# Side-chain replacements in a minibinder for a Bacillota Hpt domain-containing protein

Target sequence: MDKMVLVDAGIDYDGGLKRCLNDTSLYERVLCKFPGDKSYSKIVEALESADAKAAFEAAHTLKGVSANLGLTDLYDSVFPLVEELRNASDTGGAAPLMPSVTSNYERVIKALEAAQ

Starting binder, 84 residues: SKELIKKIEKVFEKIEEALEEIKKNKKSKPEDLDSFEEKADNLKTVFEVIKEEKDAEIREKKLKEILEEAEIFLEELEDYKKSQ

This is the structural model for those sequences.
């Protein structure tokens, strides 16, 4: 994969590599599984259903996946979403946070497709 | 490598047990638990990808590496429990 394409998309390649036994092939295989992760779509679905608990759980999962893969820009946008939804009784506070989450998520997906 | 996979699975079972104890302990900080759960999830994901490796020699080598990492992590969790 093209490391510079990934770095430009807000991916801390060296940090993610470290978490995958410093094995480039292994890290890139783990990265390529990210488009199959359902956490982002579950956030969207939970917000559409006004289900704050489901939204929190999905956001918390996406945050953890982002941390493990070195998706730093996505992580930074998901972190405040997780805290907004933690113990929330409604989902209203999530709306202003979602544009950054969506933008960073889509940027990661495009970069992974372009990096092959 | 079936035996090695079973050994790794046993270590993950112990990791899950340790995480449940940490989760139930009210002295545990949420950020510490988040960090531990993230590392456990990372090790599991890496393990699953290693199992899909078609080159048997590479797969066996990486299974030994992930076993060592999992054992070190389990020891870290046990030490955290003792510090509480």
């Amino acid at each position: 994969m093209d490391k510079m394409v990934l770095v430009d998309a807000g991916i801390d390649y060296d940090g993610g590599l470290k978490r995958c036994l410093n094995d480039t092939s292994l890290y890139e295989r783990v990265l390529c599984k990210f488009p199959g992760d359902k956490s982002y779509s579950k956030i969207v679905e939970a917000l559409e259903s006004a289900d704050a608990k489901a939204a929190f759980e999905a956001a918390h999962t996406l945050k953890g996946v982002s941390a493990n893969l070195g998706l730093t820009d996505l992580y930074d946008s998901v972190f405040p979403l997780v805290e907004e939804l933690r113990n929330a009784s409604d989902t209203g506070g999530a709306a202003p946070l979602m544009p950054s989450v969506t933008s960073n998520y889509e940027r990661v997906i495009k970069a992974l497709e372009a990096a092959q | 490598s079936k035996e090695l996979i079973k050994k790794i699975e046993k270590v993950f079972e112990k990791i899950e047990e340790a995480l449940e104890e940490i989760k139930k302990n009210k002295k545990s900080k949420p950020e510490d638990l988040d960090s531990f759960e993230e590392k456990a999830d990372n090790l599991k994901t890496v393990f699953e990808v290693i199992k899909e490796e078609k080159d048997a020699e590479i797969r066996e080598k990486k299974l030994k590496e992930i076993l060592e990492e999992a054992e070190i992590f389990l020891e870290e969790l046990e030490d955290y429990k003792k510090s509480q």

The site on this Hpt domain-containing protein is largely helical. Binder helix 2 runs past the target's Leu26, Val30, Gly64 and Asn68, near the basic Arg19, Arg29, Lys33, Lys63 and Arg86. Binder helix 3 meets the target loop carrying Leu21 and Asp23.

All structures and binding outcomes here are computer predictions, with no lab measurement behind them. Each variant is built on and compared with the template, meaning the best design so far. Replaced residues always belong to the binder.

## Helix 2 and its flanking contacts

We start with Lys39 to Glu and Ile50 to Asp. Lys39 has no steady partner, while Ile50 rests against the target's Leu26. The predicted outcome is a large loss, and the complex cannot be placed reliably. A carboxylate against leucine is the likelier culprit, since it sheds water without gaining a polar partner.

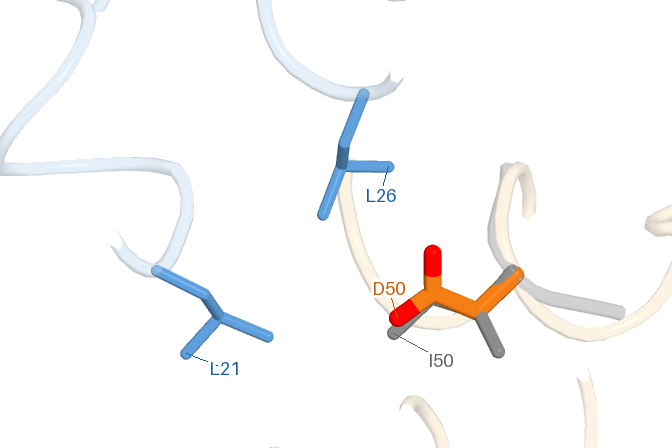
Ile50 to Asp, overlaid on the template's pose near target Leu21 and Leu26, with the old side chain gray, the new one orange and target residues blue. In every panel, a dashed line is a polar contact in that particular model; the text follows the consensus of the predictions, so the two can differ.

Next come Glu53 to Pro and Glu69 to Asp. Glu53 forms a salt bridge with the target's Arg29, and Glu69 touches its Leu21. This variant is predicted to bind far more weakly than the template, and its position is uncertain. Proline removes a charge and restricts the loop backbone, while aspartate has less reach, so either could contribute.

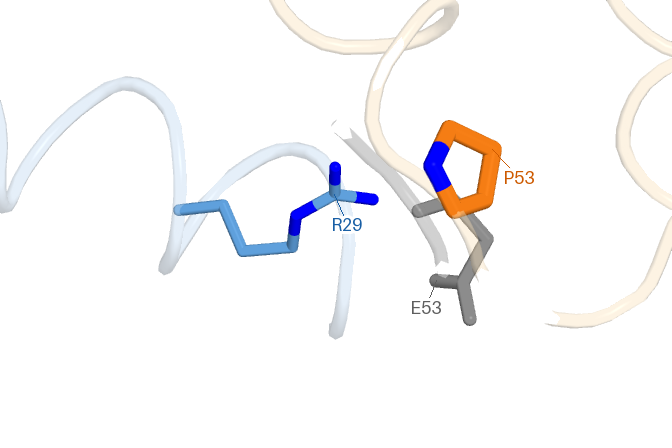
Glu53 to Pro, with target Arg29.

Another variant combines Glu38 to Ser, Asn42 to Thr and Glu52 to Trp. Glu38 lies against target Gly64 and makes a backbone hydrogen bond with Asn68. Asn42 touches target Asn68 and hydrogen-bonds to the Arg19 backbone, and Glu52 pairs with target Lys33. Modelled binding is judged far worse, with no dependable pose. Three polar contacts are disturbed together, so blame cannot be divided.

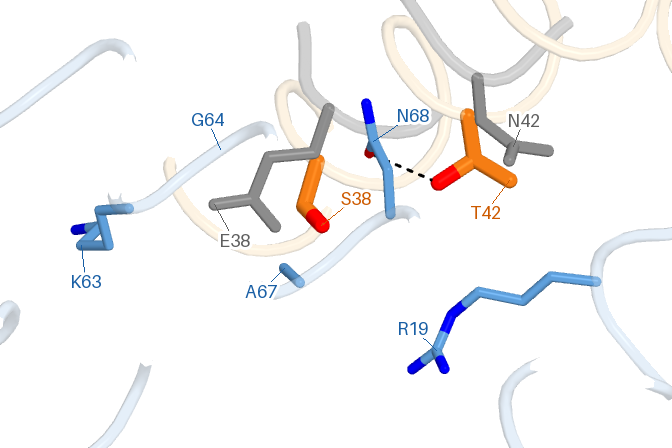
Asn42 to Thr and Glu38 to Ser, with target Arg19, Gly64 and Asn68.

## Helix 3 and the Leu21 loop

Lys39 to Glu, away from any steady contact, is now paired with Glu65 to Thr, where the glutamate only grazes target Leu21. This binder is expected to stick worse than the template. Thr65 does settle against Leu21, but binder Lys62 stops packing against target Asp23. Glu39 finds no partner, and because a pose survives here, Asp50 looks more suspect in the earlier pairing.

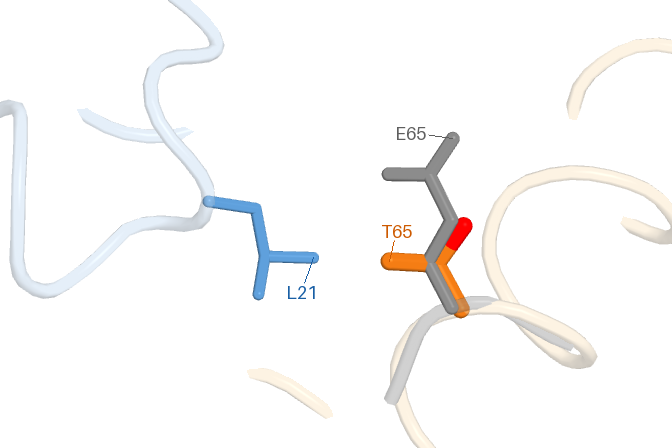
Glu65 to Thr, with target Leu21.

Now take Glu38 to Asp and Lys62 to Arg. Glu38 contacts target Gly64 and Asn68, and Lys62 forms a salt bridge with target Asp23. Together they make a better predicted binder, which becomes the template. Asp38 keeps both contacts. Arg62 keeps the bridge, hydrogen-bonds to target Ser25 and touches Leu26, though it approaches the like-charged Arg29, and binder Val46 leaves target Cys20. Arginine's broad, multi-donor head plausibly helps, but neither replacement is tested alone.

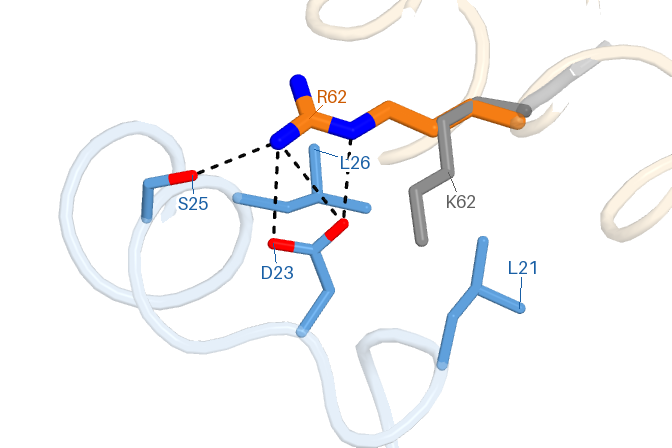
Lys62 to Arg, with target Leu21, Asp23, Ser25 and Leu26.

## Along the face of helix 2

Asp41 to Glu and Asn42 to Arg both sit by target Asn68. Asp41 brushes it, while Asn42 packs against it and bonds to the target's Arg19 backbone. The computed outcome is a large loss. Those contacts persist, and Arg42 also touches Arg19, which may cost some repulsion. Elsewhere, binder Glu52 loses its bridge to target Arg29, and binder Arg62 lets go of Ser25 and Leu26.

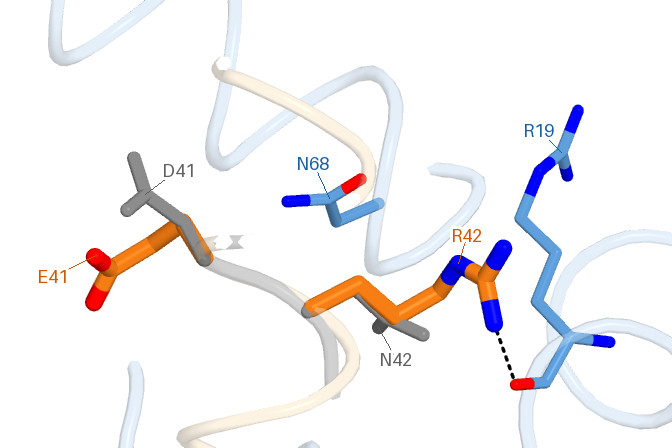
Asn42 to Arg and Asp41 to Glu, with target Arg19 and Asn68.

Asp38 to Leu with Glu52 to Trp replaces one acid lying by target Gly64 and Asn68, and another bridging target Arg29 and Lys33. The variant is predicted to bind far more weakly than the template, with no trustworthy placement. Leucine may crowd the glycine surface, and tryptophan cannot form either salt bridge.

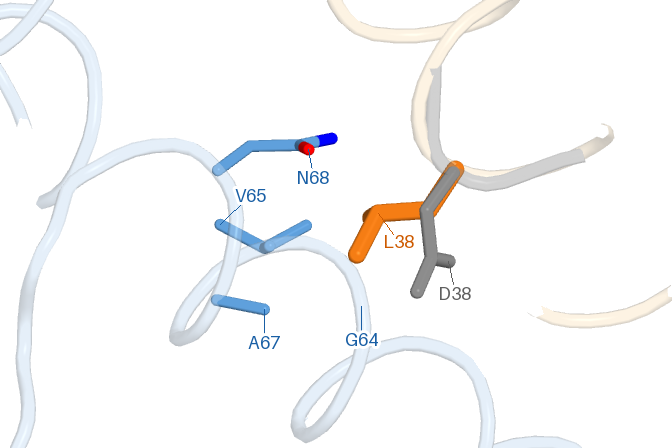
Asp38 to Leu, overlaid on the template's pose near target Gly64 and Asn68.

With Asn42 to Tyr and Val46 to Glu, the affected contacts are Asn42's with target Arg19 and Asn68, and Val46's with target Leu26. Predicted binding is judged far worse, and the pose is unreliable. Tyrosine may be too large, or glutamate too polar beside a leucine.

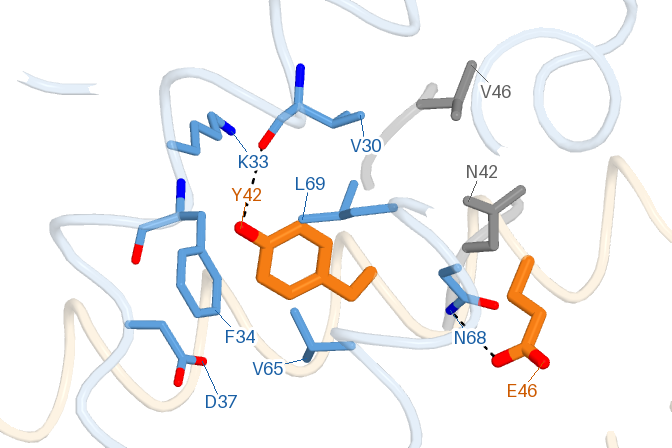
Asn42 to Tyr and Val46 to Glu, with target Val30, Lys33, Asn68 and Leu69.

Asp34 to Gln, Asp38 to Lys and Glu53 to Ser come together. On the target, Asp34 engages His60, Lys63 and Arg86, Asp38 meets Gly64 and Asn68, and Glu53 pairs with Arg29. This binder is expected to stick far worse than the template and cannot be docked convincingly. Trading three acids for two neutral residues and a base probably suits this positive surface poorly.

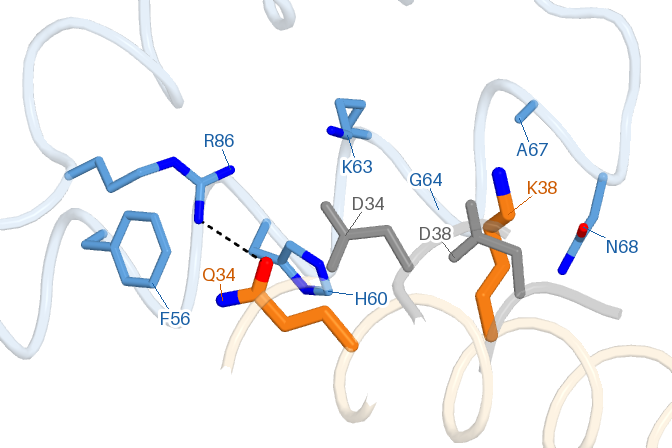
Asp34 to Gln and Asp38 to Lys, with target His60, Lys63, Gly64, Asn68 and Arg86.

Consider Val49 to Pro with Ile50 to Val. Val49 nestles among target Leu26, Arg29, Val30 and Lys33, and Ile50 shares Leu26. The pair makes a far poorer predicted binder, with an unresolved pose. Proline lacks the amide hydrogen a helix needs and may distort this stretch, while valine shortens the reach toward Leu26.

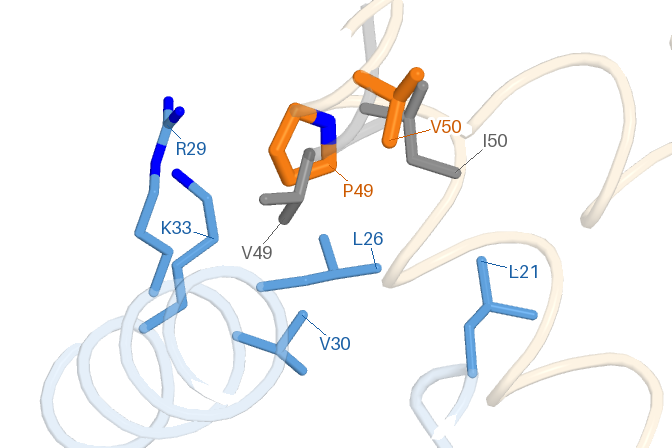
Val49 to Pro and Ile50 to Val, overlaid on the template's pose near target Leu26, Arg29, Val30 and Lys33.

Next are Pro30 to His, Phe36 to Leu and Asn42 to His. Only Asn42 has steady partners, target Arg19 and Asn68. The predicted outcome is a gain, and all three enter the template. His42 keeps asparagine's contacts and also packs against Arg19, His30 reaches target Arg86, and Leu36 stays out of contact. Binder Arg62 and Glu69 gain packing on the target loop, while the same Glu52 and Arg62 contacts lost with Arg42 disappear again. Compact, mostly neutral histidine may suit Arg19 better than arginine does, though the credit is shared.

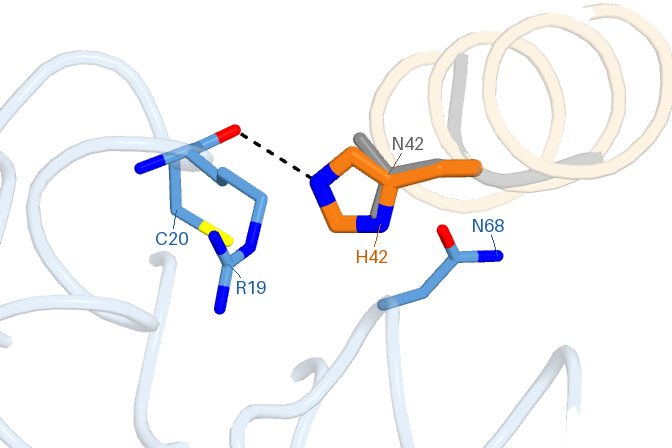
Asn42 to His, with target Arg19, Cys20 and Asn68.

Asp34 to Tyr and Val49 to Ile alter the contacts with target His60, Lys63 and Arg86, and with the target patch around Leu26. This variant is modelled to bind more weakly than the template. Tyr34 lies against target Phe56 and His60 without aspartate's polar bonds, although binder Glu31 takes over the salt bridges. Ile49 misses Leu26, and binder Asp38 loses its hydrogen bond to target Asn68. The added bulk may shift the helix.

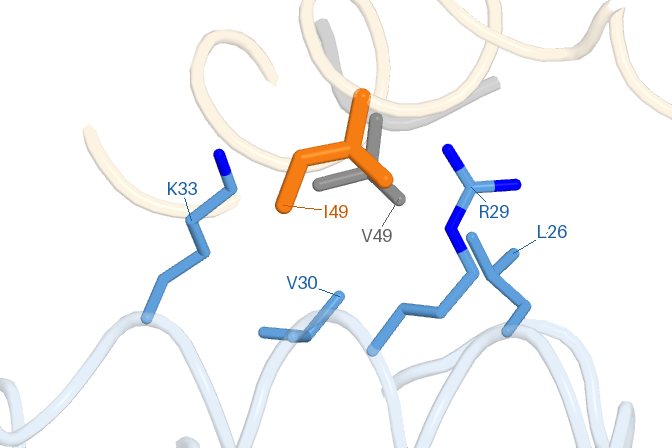
Val49 to Ile, with target Leu26, Arg29, Val30 and Lys33.

## The Lys33 side and helix 3

Glu52 to Tyr and Glu65 to Leu replace a salt bridge to target Lys33 and a contact with target Leu21. Predicted binding is judged about equivalent, so the template stays. Tyr52 has no steady partner, and Leu65 still touches Leu21. Binder His30 gains a hydrogen bond to target Arg86, and binder Arg62 regains Ser25 and Leu26. The Lys33 bridge seems dispensable, or these gains offset it.

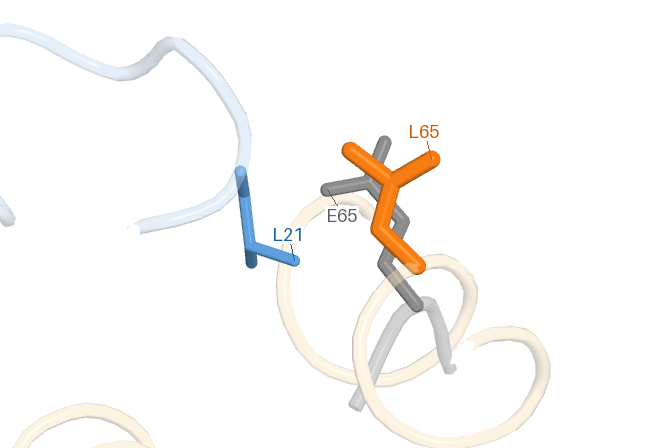
Glu65 to Leu, with target Leu21.

Val49 to Lys comes with Glu65 to Tyr. Val49 occupies the target's Leu26 and Val30 patch, and Glu65 leans on its Leu21. This binder is expected to stick far worse than the template, with no credible pose. Lysine probably fits badly on a nonpolar patch flanked by target Arg29 and Lys33, though tyrosine may contribute.

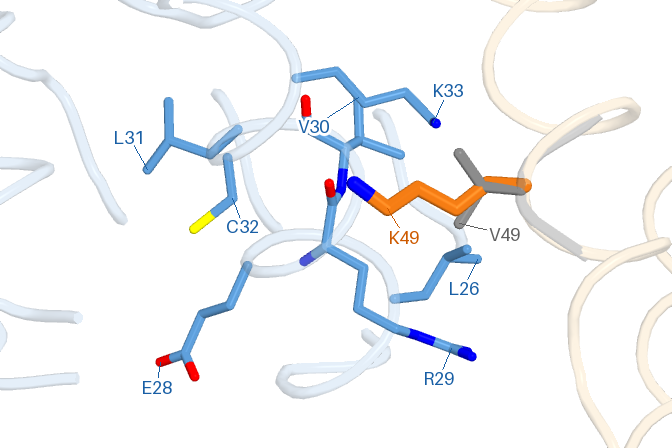
Val49 to Lys, overlaid on the template's pose near target Leu26, Arg29, Val30 and Lys33.

Ile66 to Leu and Leu74 to Asp change two helix 3 residues without steady target contacts. They make a better predicted binder and are carried forward. Leu66 just grazes target Leu21, and Asp74 has no partner. Binder Arg62 trades packing against Asp23 for Ser25 and Leu26, while binder Val46 and Glu69 lose packing contacts. The contacts do not clearly explain the gain.

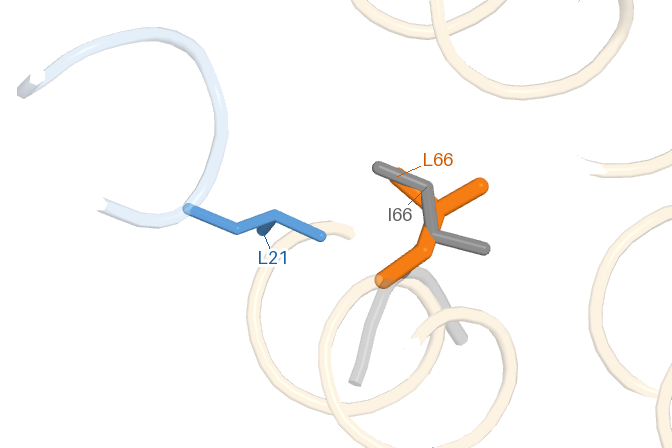
Ile66 to Leu, with target Leu21.

Then come Leu43 to Tyr, Glu57 to Ala and Glu69 to Ala. Of these, only Glu69 reaches the target, brushing Leu21. The computed outcome is a wash, leaving the template unchanged. Ala69 still brushes Leu21, and the other two remain without partners. Binder Glu65 slips off Leu21 toward the like-charged target Asp23, apparently at little net cost.

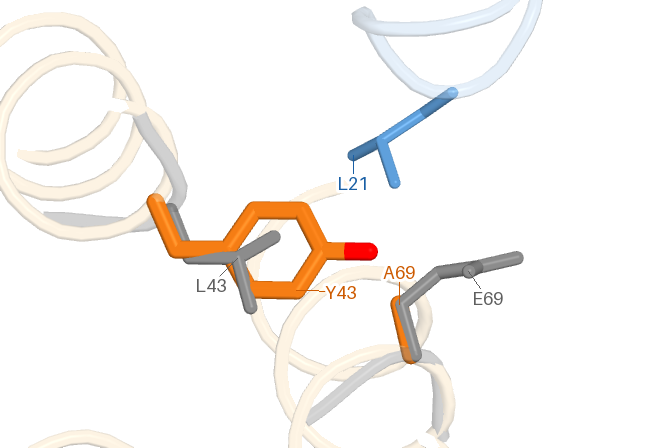
Glu69 to Ala and Leu43 to Tyr, with target Leu21.

## What this target wants

The best design carries His30, Leu36, Asp38, His42, Arg62, Leu66 and Asp74. It is predicted to bind far better than the start, with a confidently modelled interface.

Final sequence: SKELIKKIEKVFEKIEEALEEIKKNKKSKHEDLDSLEDKADHLKTVFEVIKEEKDAEIREKRLKELLEEAEIFDEELEDYKKSQ

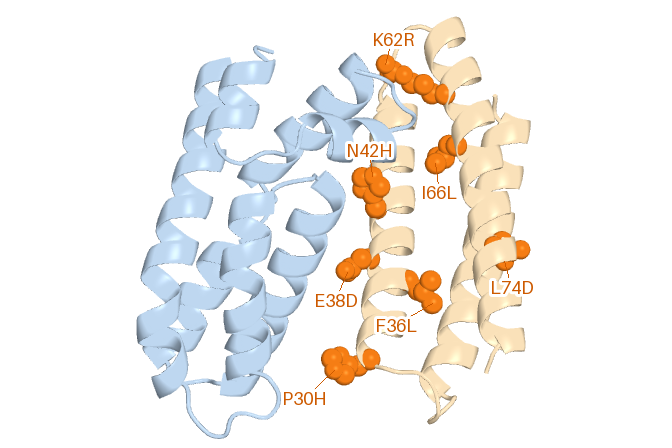
The final complex, with the target pale blue, the binder pale orange and side chains that differ from the start as orange spheres.

The predictions favor compact polar residues along binder helix 2: Asp34 at target His60, Asp38 at Gly64 and Asn68, and His42 at Arg19, with His30 beside Arg86. Binder Val49 and Ile50 supply nonpolar packing around target Leu26, and binder Arg62 supplies a positive charge and hydrogen-bond donors for target Asp23 and Ser25. Binder Glu52 complements target Arg29 and Lys33, though it seems replaceable, as do Glu65 and Glu69 near Leu21.

Since replacements always come in groups, the cautions are inferences. The predictions disfavor charges at binder positions 46, 49 and 50, proline at 49 or 53, large side chains at 34, 38 and 42, and stripping several acids from the face that meets this basic surface.